# Side-chain swaps in a minibinder against a bacterial thermonuclease family protein

The target is a bacterial protein of the thermonuclease family, and the sequence used may represent one domain of it. Its binding site centres on a helix flanked by strands and loops, where a 72-residue, three-helix minibinder docks.

Target sequence: MNVPVLSYLLVLGLLGACSSGASQSGEGSVIEGTAVVVDGDGVEIDGRKIRLFGIDAPETGQYCERDDGVRWRCGQYSTVELDRLAGGRRLSCEVKDVDPYDRPVAVCRAGDRDIAAEQVRGGWAVAYRRYSERYIELEDEARRARRGVWQGSFEKPWDWRRRMREN

Starting binder sequence: MTAEEILERVREDGEPPSPLELILMLLALMKKDEEAAAKGGSESEKRAREKRRKKSMKLIRENVREIREELQ

Computed backbone of the complex, before any changes:
Amino acid sequence: MNVPVLSYLLVLGLLGACSSGASQSGEGSVIEGTAVVVDGDGVEIDGRKIRLFGIDAPETGQYCERDDGVRWRCGQYSTVELDRLAGGRRLSCEVKDVDPYDRPVAVCRAGDRDIAAEQVRGGWAVAYRRYSERYIELEDEARRARRGVWQGSFEKPWDWRRRMREN
Amino acid sequence: MTAEEILERVREDGEPPSPLELILMLLALMKKDEEAAAKGGSESEKRAREKRRKKSMKLIRENVREIREELQ
């Protein structure tokens, strides 16, 4: 055991209240700051990548297909729409989970507006039903109105990612 | 056609934006960021705006490439 470990124990004994200041960005914590949009369901605050809770957006390289067979860059547009909603804005992100890549999974708000809800309402992300029912009603609304990706056919983002991994 | 007109059309009729329309929307977002930067801001805000600018430029280049490929 190193001498620094013994020094830590002595310091902690004298500063007992400081341990609470080292809280992790885990479930129940809030991350606040100016957002940089990463893709259609991800933002970055102070260099930390955050996944939006309960939704899955087309990947940046993903195309959708109109009913007439014409392909279009729905993943890029989903990214542009999230940037319109959140880019350069101060967000308040309540962490709900942490994914396997140690990325916080959070409900993020710009003021009172839940930005994941707006992505789903517009048809620029799907509700990730396996993890949450939070956005299912908004997805149903978008699908019935044929908004965004619902105006034609598209591969669900999780299926698209699986296909890309399988070569 | 302005970025606002493109956004309103897409909301109203659901017709996906073309590569050119995406370029116009990205340029409009960059212009708004430049106008905000002219009013000043924190170091964190300046870094966030620069990251957004780089991302927008990358997406613009991707759409330019697609237009070029369609012309060939």

The target helix exposes Tyr77 and Val80 among the polar Gln76, Asp83 and Arg84. Arg66 and Arg73 lie nearby, as do Val36 and Glu44 on the strands. The binder's second helix covers Tyr77 and Val80, its first approaches Arg84, and its third spans the target from Val36 to Arg73.

All structures here are computed, so every effect on binding is a prediction rather than a measurement. Each variant carries swaps in the binder and is compared with the parent, the best design up to that point.

## p.Arg11Lys, p.Pro16Val and p.Arg52Ile

These swaps leave predicted binding about level. In the binder's first helix, Lys11 only grazes the target's Arg84, where Arg11 brought a like charge close. Loop residue Val16 keeps proline's contacts with target Trp72 and Gln151 but trades Arg66 for Tyr77, while Ile52 in the third helix settles against target Gly87. The binder's Glu15 loses its salt bridge to Arg66, so gains and losses may cancel. The parent stays.

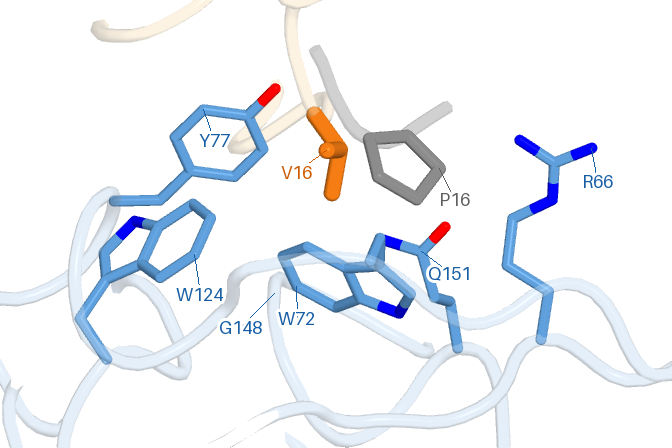
Position 16 in p.Pro16Val, with the old side chain gray, the new one orange, and target residues including Arg66, Trp72, Tyr77 and Gln151 blue. Throughout, dashed lines are the polar contacts of just the one model drawn; a bond that most other predictions lack is treated as absent in the text.

## p.Val10Leu and p.Arg52Trp

This variant ranks lower and is dropped. In the parent, Val10 rests on the target's Tyr77, and Arg52 skims target Val36, Asp83, Gly87 and Gly88. Either bulkier replacement could crowd the interface, but the model finds no reliable placement to show this.

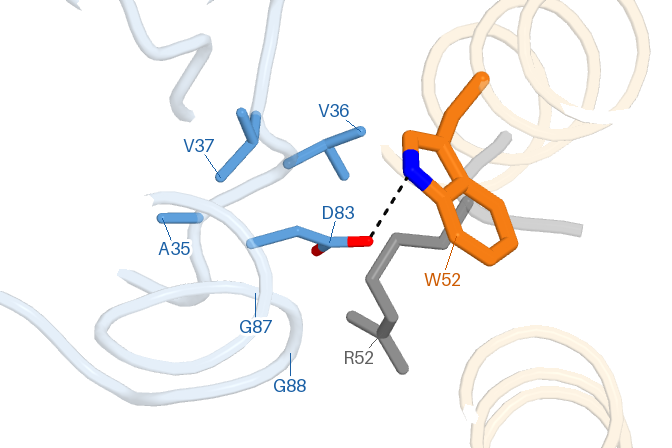
The p.Arg52Trp swap beside target Val36, Asp83, Gly87 and Gly88.

## p.Leu7Phe, p.Leu22Arg and p.Glu66Phe

Predicted affinity falls, and the swaps are discarded. The parent's Leu7 lies against target Arg84, its second-helix Leu22 covers Tyr77, and its third-helix Glu66 pairs with Arg73. The variant has no dependable docked structure. Placing a charge in a hydrophobic contact and removing a salt bridge are both plausible costs.

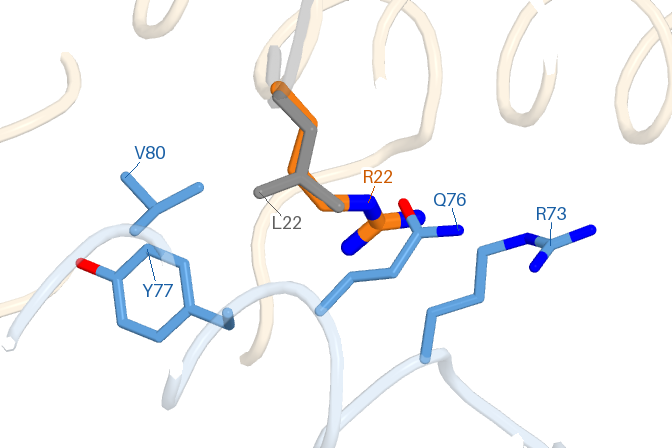
The p.Leu22Arg swap overlaid on the parent's pose, near target Arg73, Gln76, Tyr77 and Val80.

## p.Arg52Ile and p.Glu66Phe

The pair comes out behind in the prediction and is not kept. Its docking is uncertain. Because Ile52 was tolerated earlier, albeit with other swaps, suspicion falls on Phe66, which cannot replace glutamate's salt bridge to the target's Arg73.

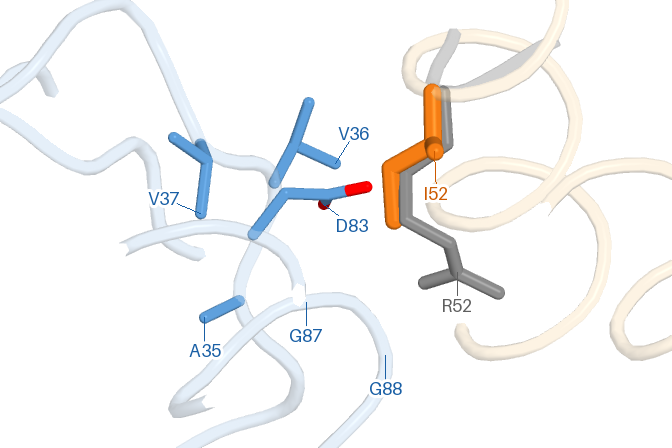
The p.Arg52Ile swap overlaid on the parent's pose, near target Val36, Asp83 and Gly87.

## p.Pro19Asn and p.Met25Gln

Predicted binding is far stronger, and this variant becomes the parent. Both swaps lie in the second helix. Met25 rested on the target's Tyr77 and Val80, whereas Gln25 hydrogen-bonds to target Arg84, which the binder's Leu7 no longer contacts. Asn19 brushes target Arg73, where proline had no stable partner. An amide plausibly suits this polar edge of the hydrophobic patch, although replacing proline may also matter.

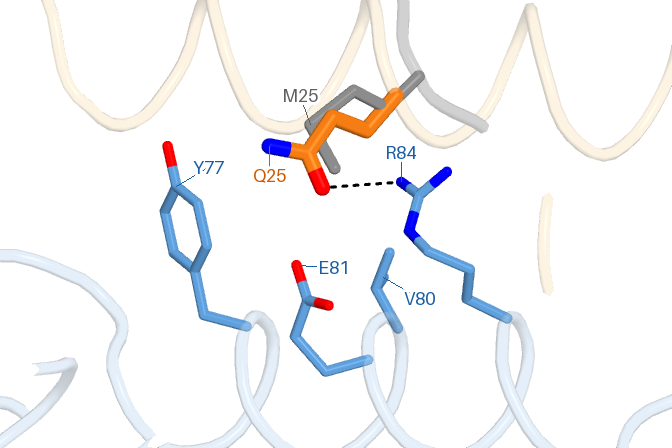
The p.Met25Gln swap with target Tyr77, Val80, Glu81 and Arg84.

## p.Ala48Gly and p.Lys51Asn

This variant is far inferior by the score and is rejected. In the parent's third helix, Ala48 lightly meets target residues Thr34 to Val36, while Lys51 lies on Val36 and forms a salt bridge with Glu44. No reliable complex emerges. Asparagine lacks lysine's reach and charge, and glycine tends to loosen helices, so either could contribute.

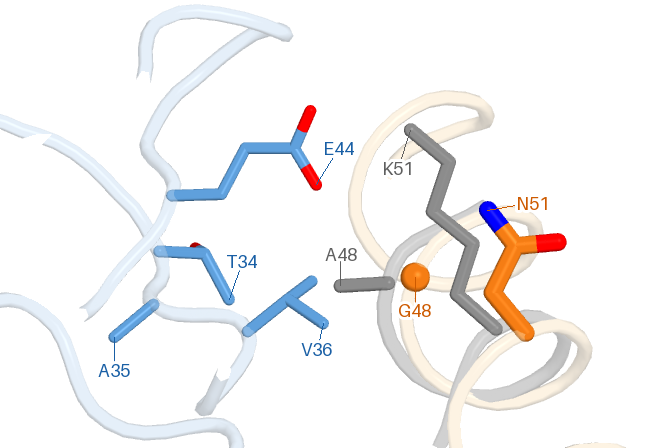
The p.Lys51Asn and p.Ala48Gly swaps overlaid on the parent's pose, beside target Thr34, Ala35, Val36 and Glu44.

## p.Leu22Val, p.Ala48Phe and p.Glu62Trp

Predicted affinity falls sharply, so the parent stands. Its Leu22 nestles among target Gln76, Tyr77 and Val80, Ala48 sits near Val36, and third-helix Glu62 hydrogen-bonds to Gln76. The variant shortens the first side chain and puts large rings at the others. With its placement unresolved, the causes cannot be separated.

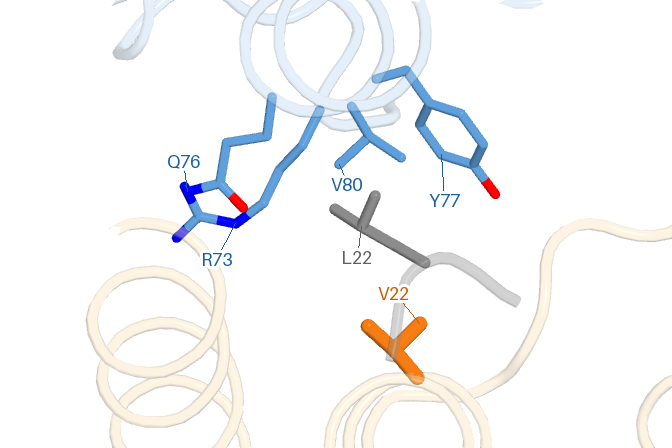
The p.Leu22Val swap overlaid on the parent's pose, among target Arg73, Gln76, Tyr77 and Val80.

## p.Ser56Arg and p.Val64Ile

The variant ranks higher and is carried forward. Ser56 in the third helix had no stable partner, but Arg56 reaches the target's Asp83 to form a salt bridge. Binder Leu29 also gains contact with Arg84, and Arg52 bonds to the backbone of target Ala35, while binder Glu45 leaves Thr34. Position 64 stays off the interface, making the new charge pair the likelier, though unisolated, cause.

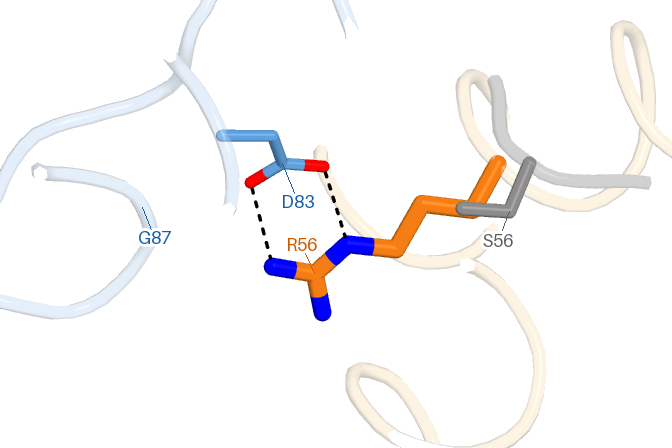
The p.Ser56Arg swap with target Asp83 and Gly87.

## p.Leu26Tyr and p.Glu66Leu

Predicted binding is weaker, and neither swap is retained. Tyr26 in the second helix covers the target's Val80 as leucine did. Leu66, however, only grazes target Arg73, forfeiting glutamate's salt bridge there and its hydrogen bond to Tyr63. Binder Glu21 gains contact with Tyr77 and Gln25 bonds to Arg84, but Ser18 loses its bond to Tyr77 and Leu59 leaves Gln76. The result again suggests that position 66 favors an acid.

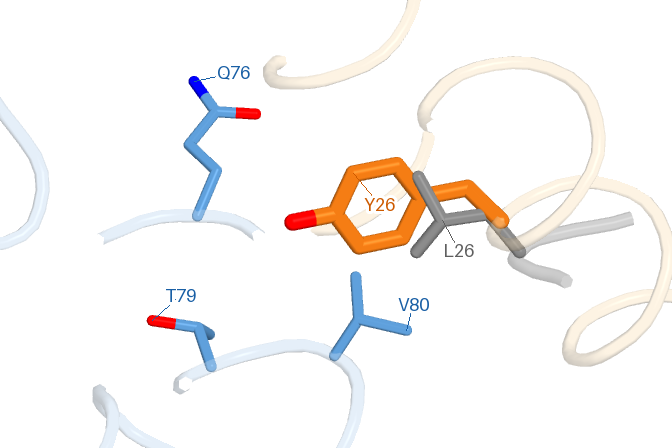
The p.Leu26Tyr swap with target Gln76, Thr79 and Val80.

## p.Leu22Trp and p.Glu62Trp

This pair ranks far lower and is set aside. No trustworthy binding arrangement replaces the parent's, in which Leu22 and Glu62 both meet the target's Gln76. Large indole rings may simply not fit so close to the target helix.

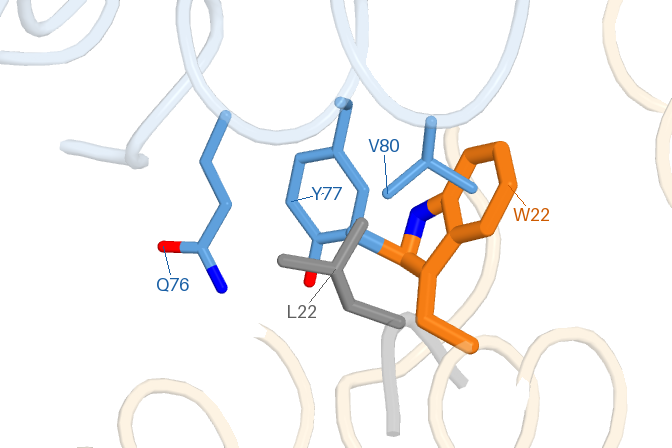
The p.Leu22Trp swap beside target Gln76, Tyr77 and Val80.

## p.Arg68Glu

Predicted affinity is essentially unchanged, and the parent is kept. Neither side chain at this position, late in the third helix, holds a contact with the target, which probably explains why reversing the charge matters so little.

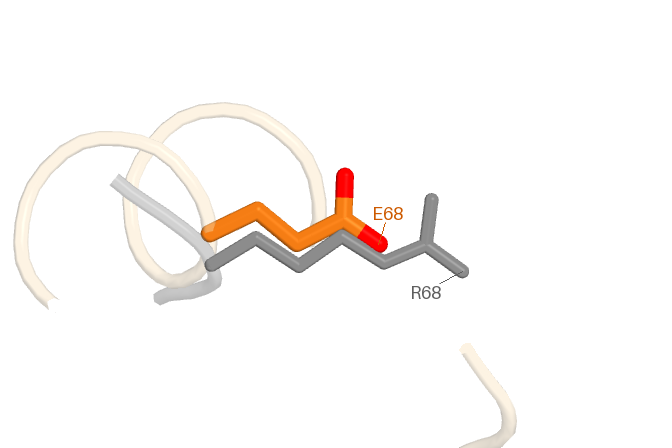
The p.Arg68Glu swap, with no target residue near enough to draw.

## p.Ala48Ser and p.Glu62Asp

The variant ranks about level with the parent and is not adopted. Ser48, like alanine, only skims the target near Val36. The shorter Asp62 loses the hydrogen bond to target Gln76, and binder Arg52 loses its bond to Ala35. Both bonds therefore appear dispensable here.

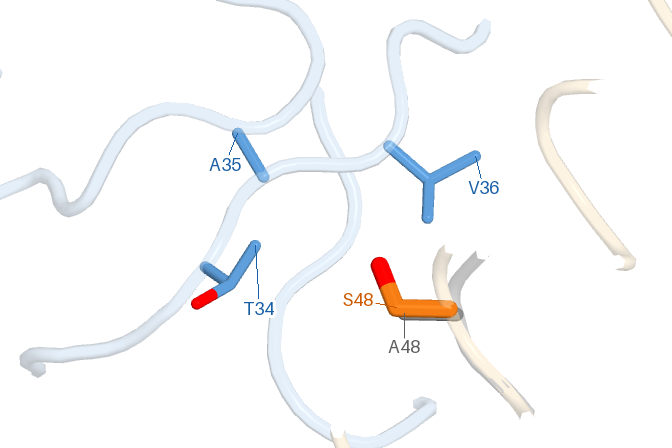
The p.Ala48Ser swap with target Thr34, Ala35 and Val36.

## p.Leu22Tyr

Alone, this swap makes predicted binding far weaker, and it is discarded. Leucine's fit against the target's Gln76, Tyr77 and Val80 gives way to uncertain docking. Variants with arginine, valine and tryptophan here also ranked lower, though alongside other swaps. The pocket seems to select leucine's size and shape, beyond mere hydrophobicity.

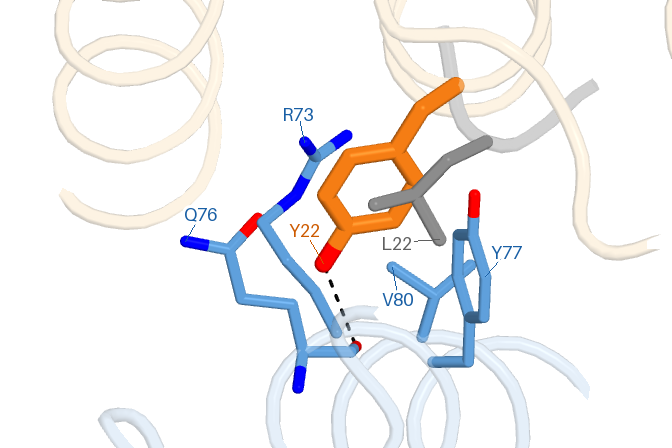
The p.Leu22Tyr swap among target Arg73, Gln76, Tyr77 and Val80.

## p.Gly14Glu

The variant is superior by the score and becomes the parent. Neither Gly14 in the current parent nor Glu14 holds a target contact, yet the binder's Glu21 now lies against target Tyr77 and hydrogen-bonds to it. Replacing glycine may restrain the loop before the second helix, but direct contacts at position 14 do not explain the gain.

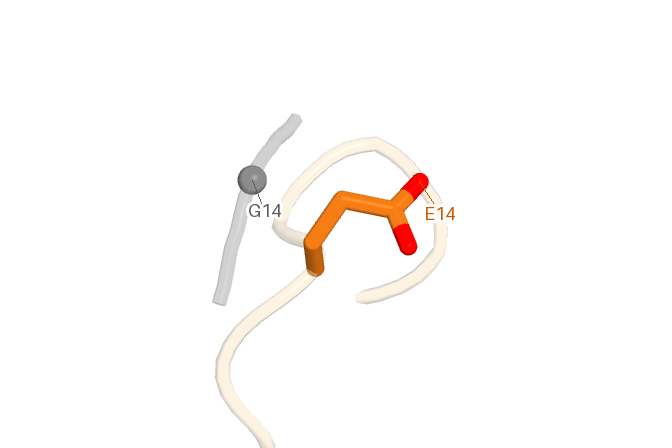
The p.Gly14Glu swap, with no target residue within drawing range.

## p.Glu21Asp, p.Leu26Tyr and p.Arg56Glu

Together these come out behind in the prediction and are dropped. Asp21 preserves the contacts with target Tyr77, and Tyr26 adds a hydrogen bond to Gln76 while still covering Val80. Glu56, however, turns the salt bridge with target Asp83 into a meeting of like charges. Binder Arg52 takes over that bridge, while Leu22 slips off Val80 and Leu29 off Arg84. Repulsion is a plausible cause, although Tyr26 also appeared in an earlier lower-ranked variant.

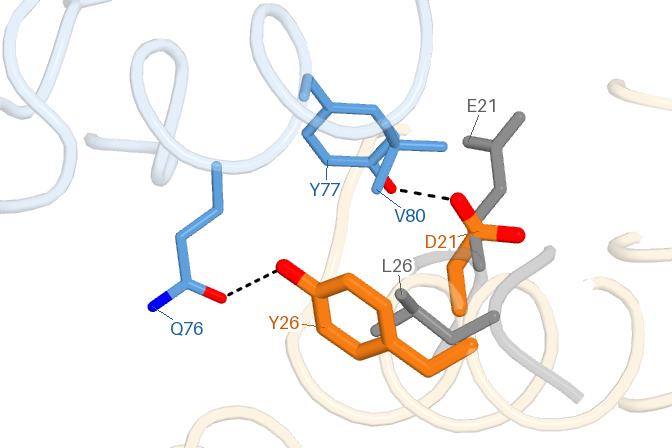
The p.Leu26Tyr and p.Glu21Asp swaps with target Gln76, Tyr77 and Val80.

## p.Glu21Ile, p.Gln25Glu and p.Arg56Ser

Predicted affinity falls steeply, and the parent remains. Ile21 stays on the target's Tyr77 without the hydrogen bond. Gln25, which in this parent rests on target Val80, becomes a glutamate paired with Arg84. Ser56 cannot reach Asp83, which again turns to binder Arg52, and binder Lys55 shifts from target Val36 to the backbone of Val38. The new salt bridges apparently fail to offset these losses.

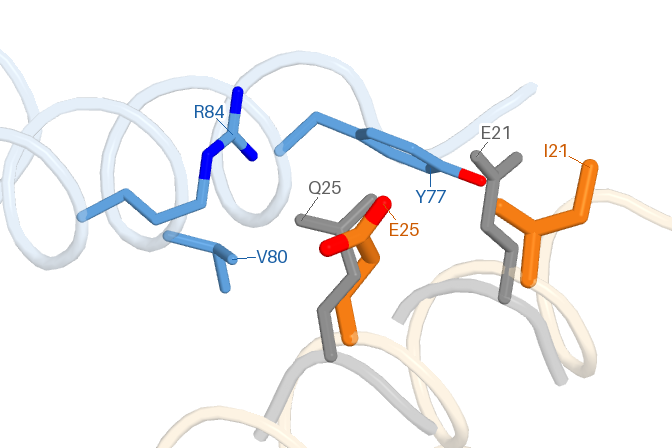
The p.Gln25Glu and p.Glu21Ile swaps with target Tyr77, Val80 and Arg84.

## p.Gln25Asp and p.Glu62Gln

This variant is inferior by the score and is not kept. Gln62 preserves the hydrogen bond to the target's Gln76, although binder Glu66 loses its bond to Tyr63. Asp25 exchanges contact with target Val80 for a salt bridge to Arg84. Both variants with an acid at position 25 rank lower, hinting that a neutral side chain better suits the border of Val80, though neither tests this alone.

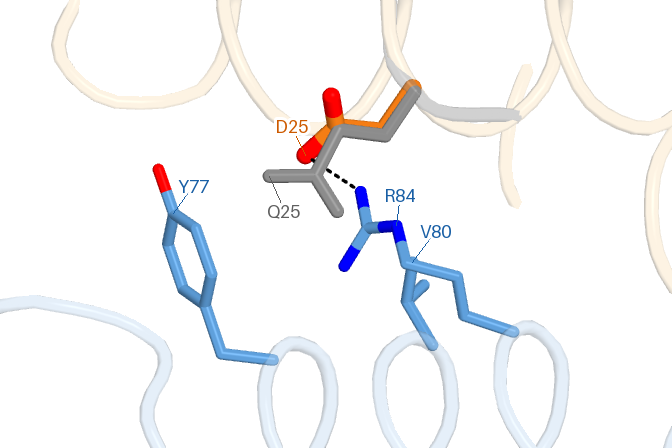
The p.Gln25Asp swap with target Tyr77, Val80 and Arg84.

## p.Asp13Asn, p.Ser18Asn and p.Glu21Ile

Predicted binding is stronger, and all three swaps are retained. In the loop, Asn13 meets the target's Gln151, where aspartate had no stable partner, and Asn18 keeps serine's backbone hydrogen bond to Tyr77 but not its packing. Ile21 gives up glutamate's hydrogen bond while offering the Tyr77 ring a nonpolar surface. In the first helix, Leu7 joins Tyr77 and Glu4 pairs with target Arg84. Ile21 also occurred in a far lower-ranked variant, so the credit belongs to the combination.

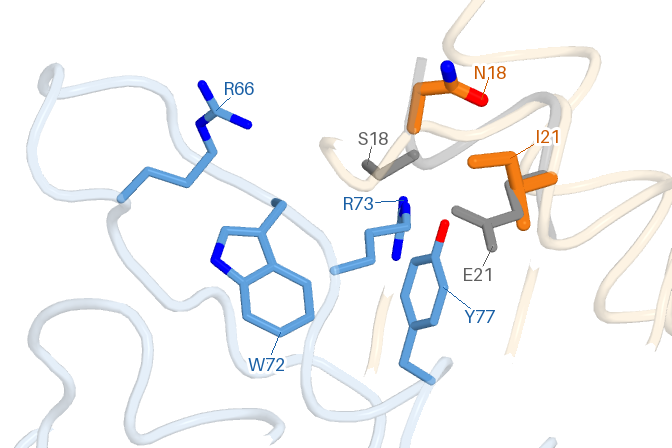
The p.Ser18Asn and p.Glu21Ile swaps with target Arg66, Trp72, Arg73 and Tyr77.

## The resulting design and its interface

The last variant is the best overall, ranking far above the start with a confidently predicted interface. It carries p.Asp13Asn, p.Gly14Glu, p.Ser18Asn, p.Pro19Asn, p.Glu21Ile, p.Met25Gln, p.Ser56Arg and p.Val64Ile.

Final binder sequence: MTAEEILERVRENEEPPNNLILILQLLALMKKDEEAAAKGGSESEKRAREKRRKKRMKLIRENIREIREELQ

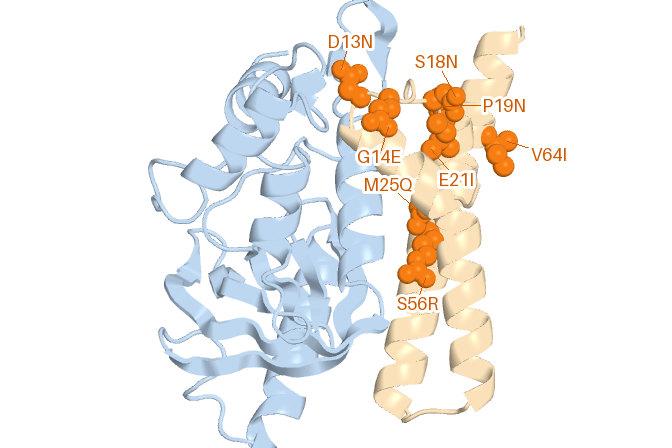
The final complex, with the target pale blue, the binder pale orange, and side chains that differ from the start as orange spheres.

The predictions favor a close-fitting, largely nonpolar cover for the target's Tyr77 and Val80, supplied by binder Leu7, Val10, Pro17, Ile21, Leu22 and Leu26. Leucine at position 22 is the best-supported requirement, and neutral glutamine suits the border at position 25.

Around this core, the modelled interface matches charges: binder Arg56 with target Asp83, Glu66 with Arg73, Lys51 with Glu44, Glu4 with Arg84 and Glu12 with Arg147. Position 48 appears to suit a small side chain such as alanine or serine, while position 62 tolerates a shorter acid and position 68 accepts either charge.

The predictions argue most clearly against replacing Leu22. With less certainty, since these swaps came in combinations, they also disfavor acids at positions 25 and 56, hydrophobic side chains at 66, loss of lysine at 51, and bulky rings at 26, 48, 52 and 62.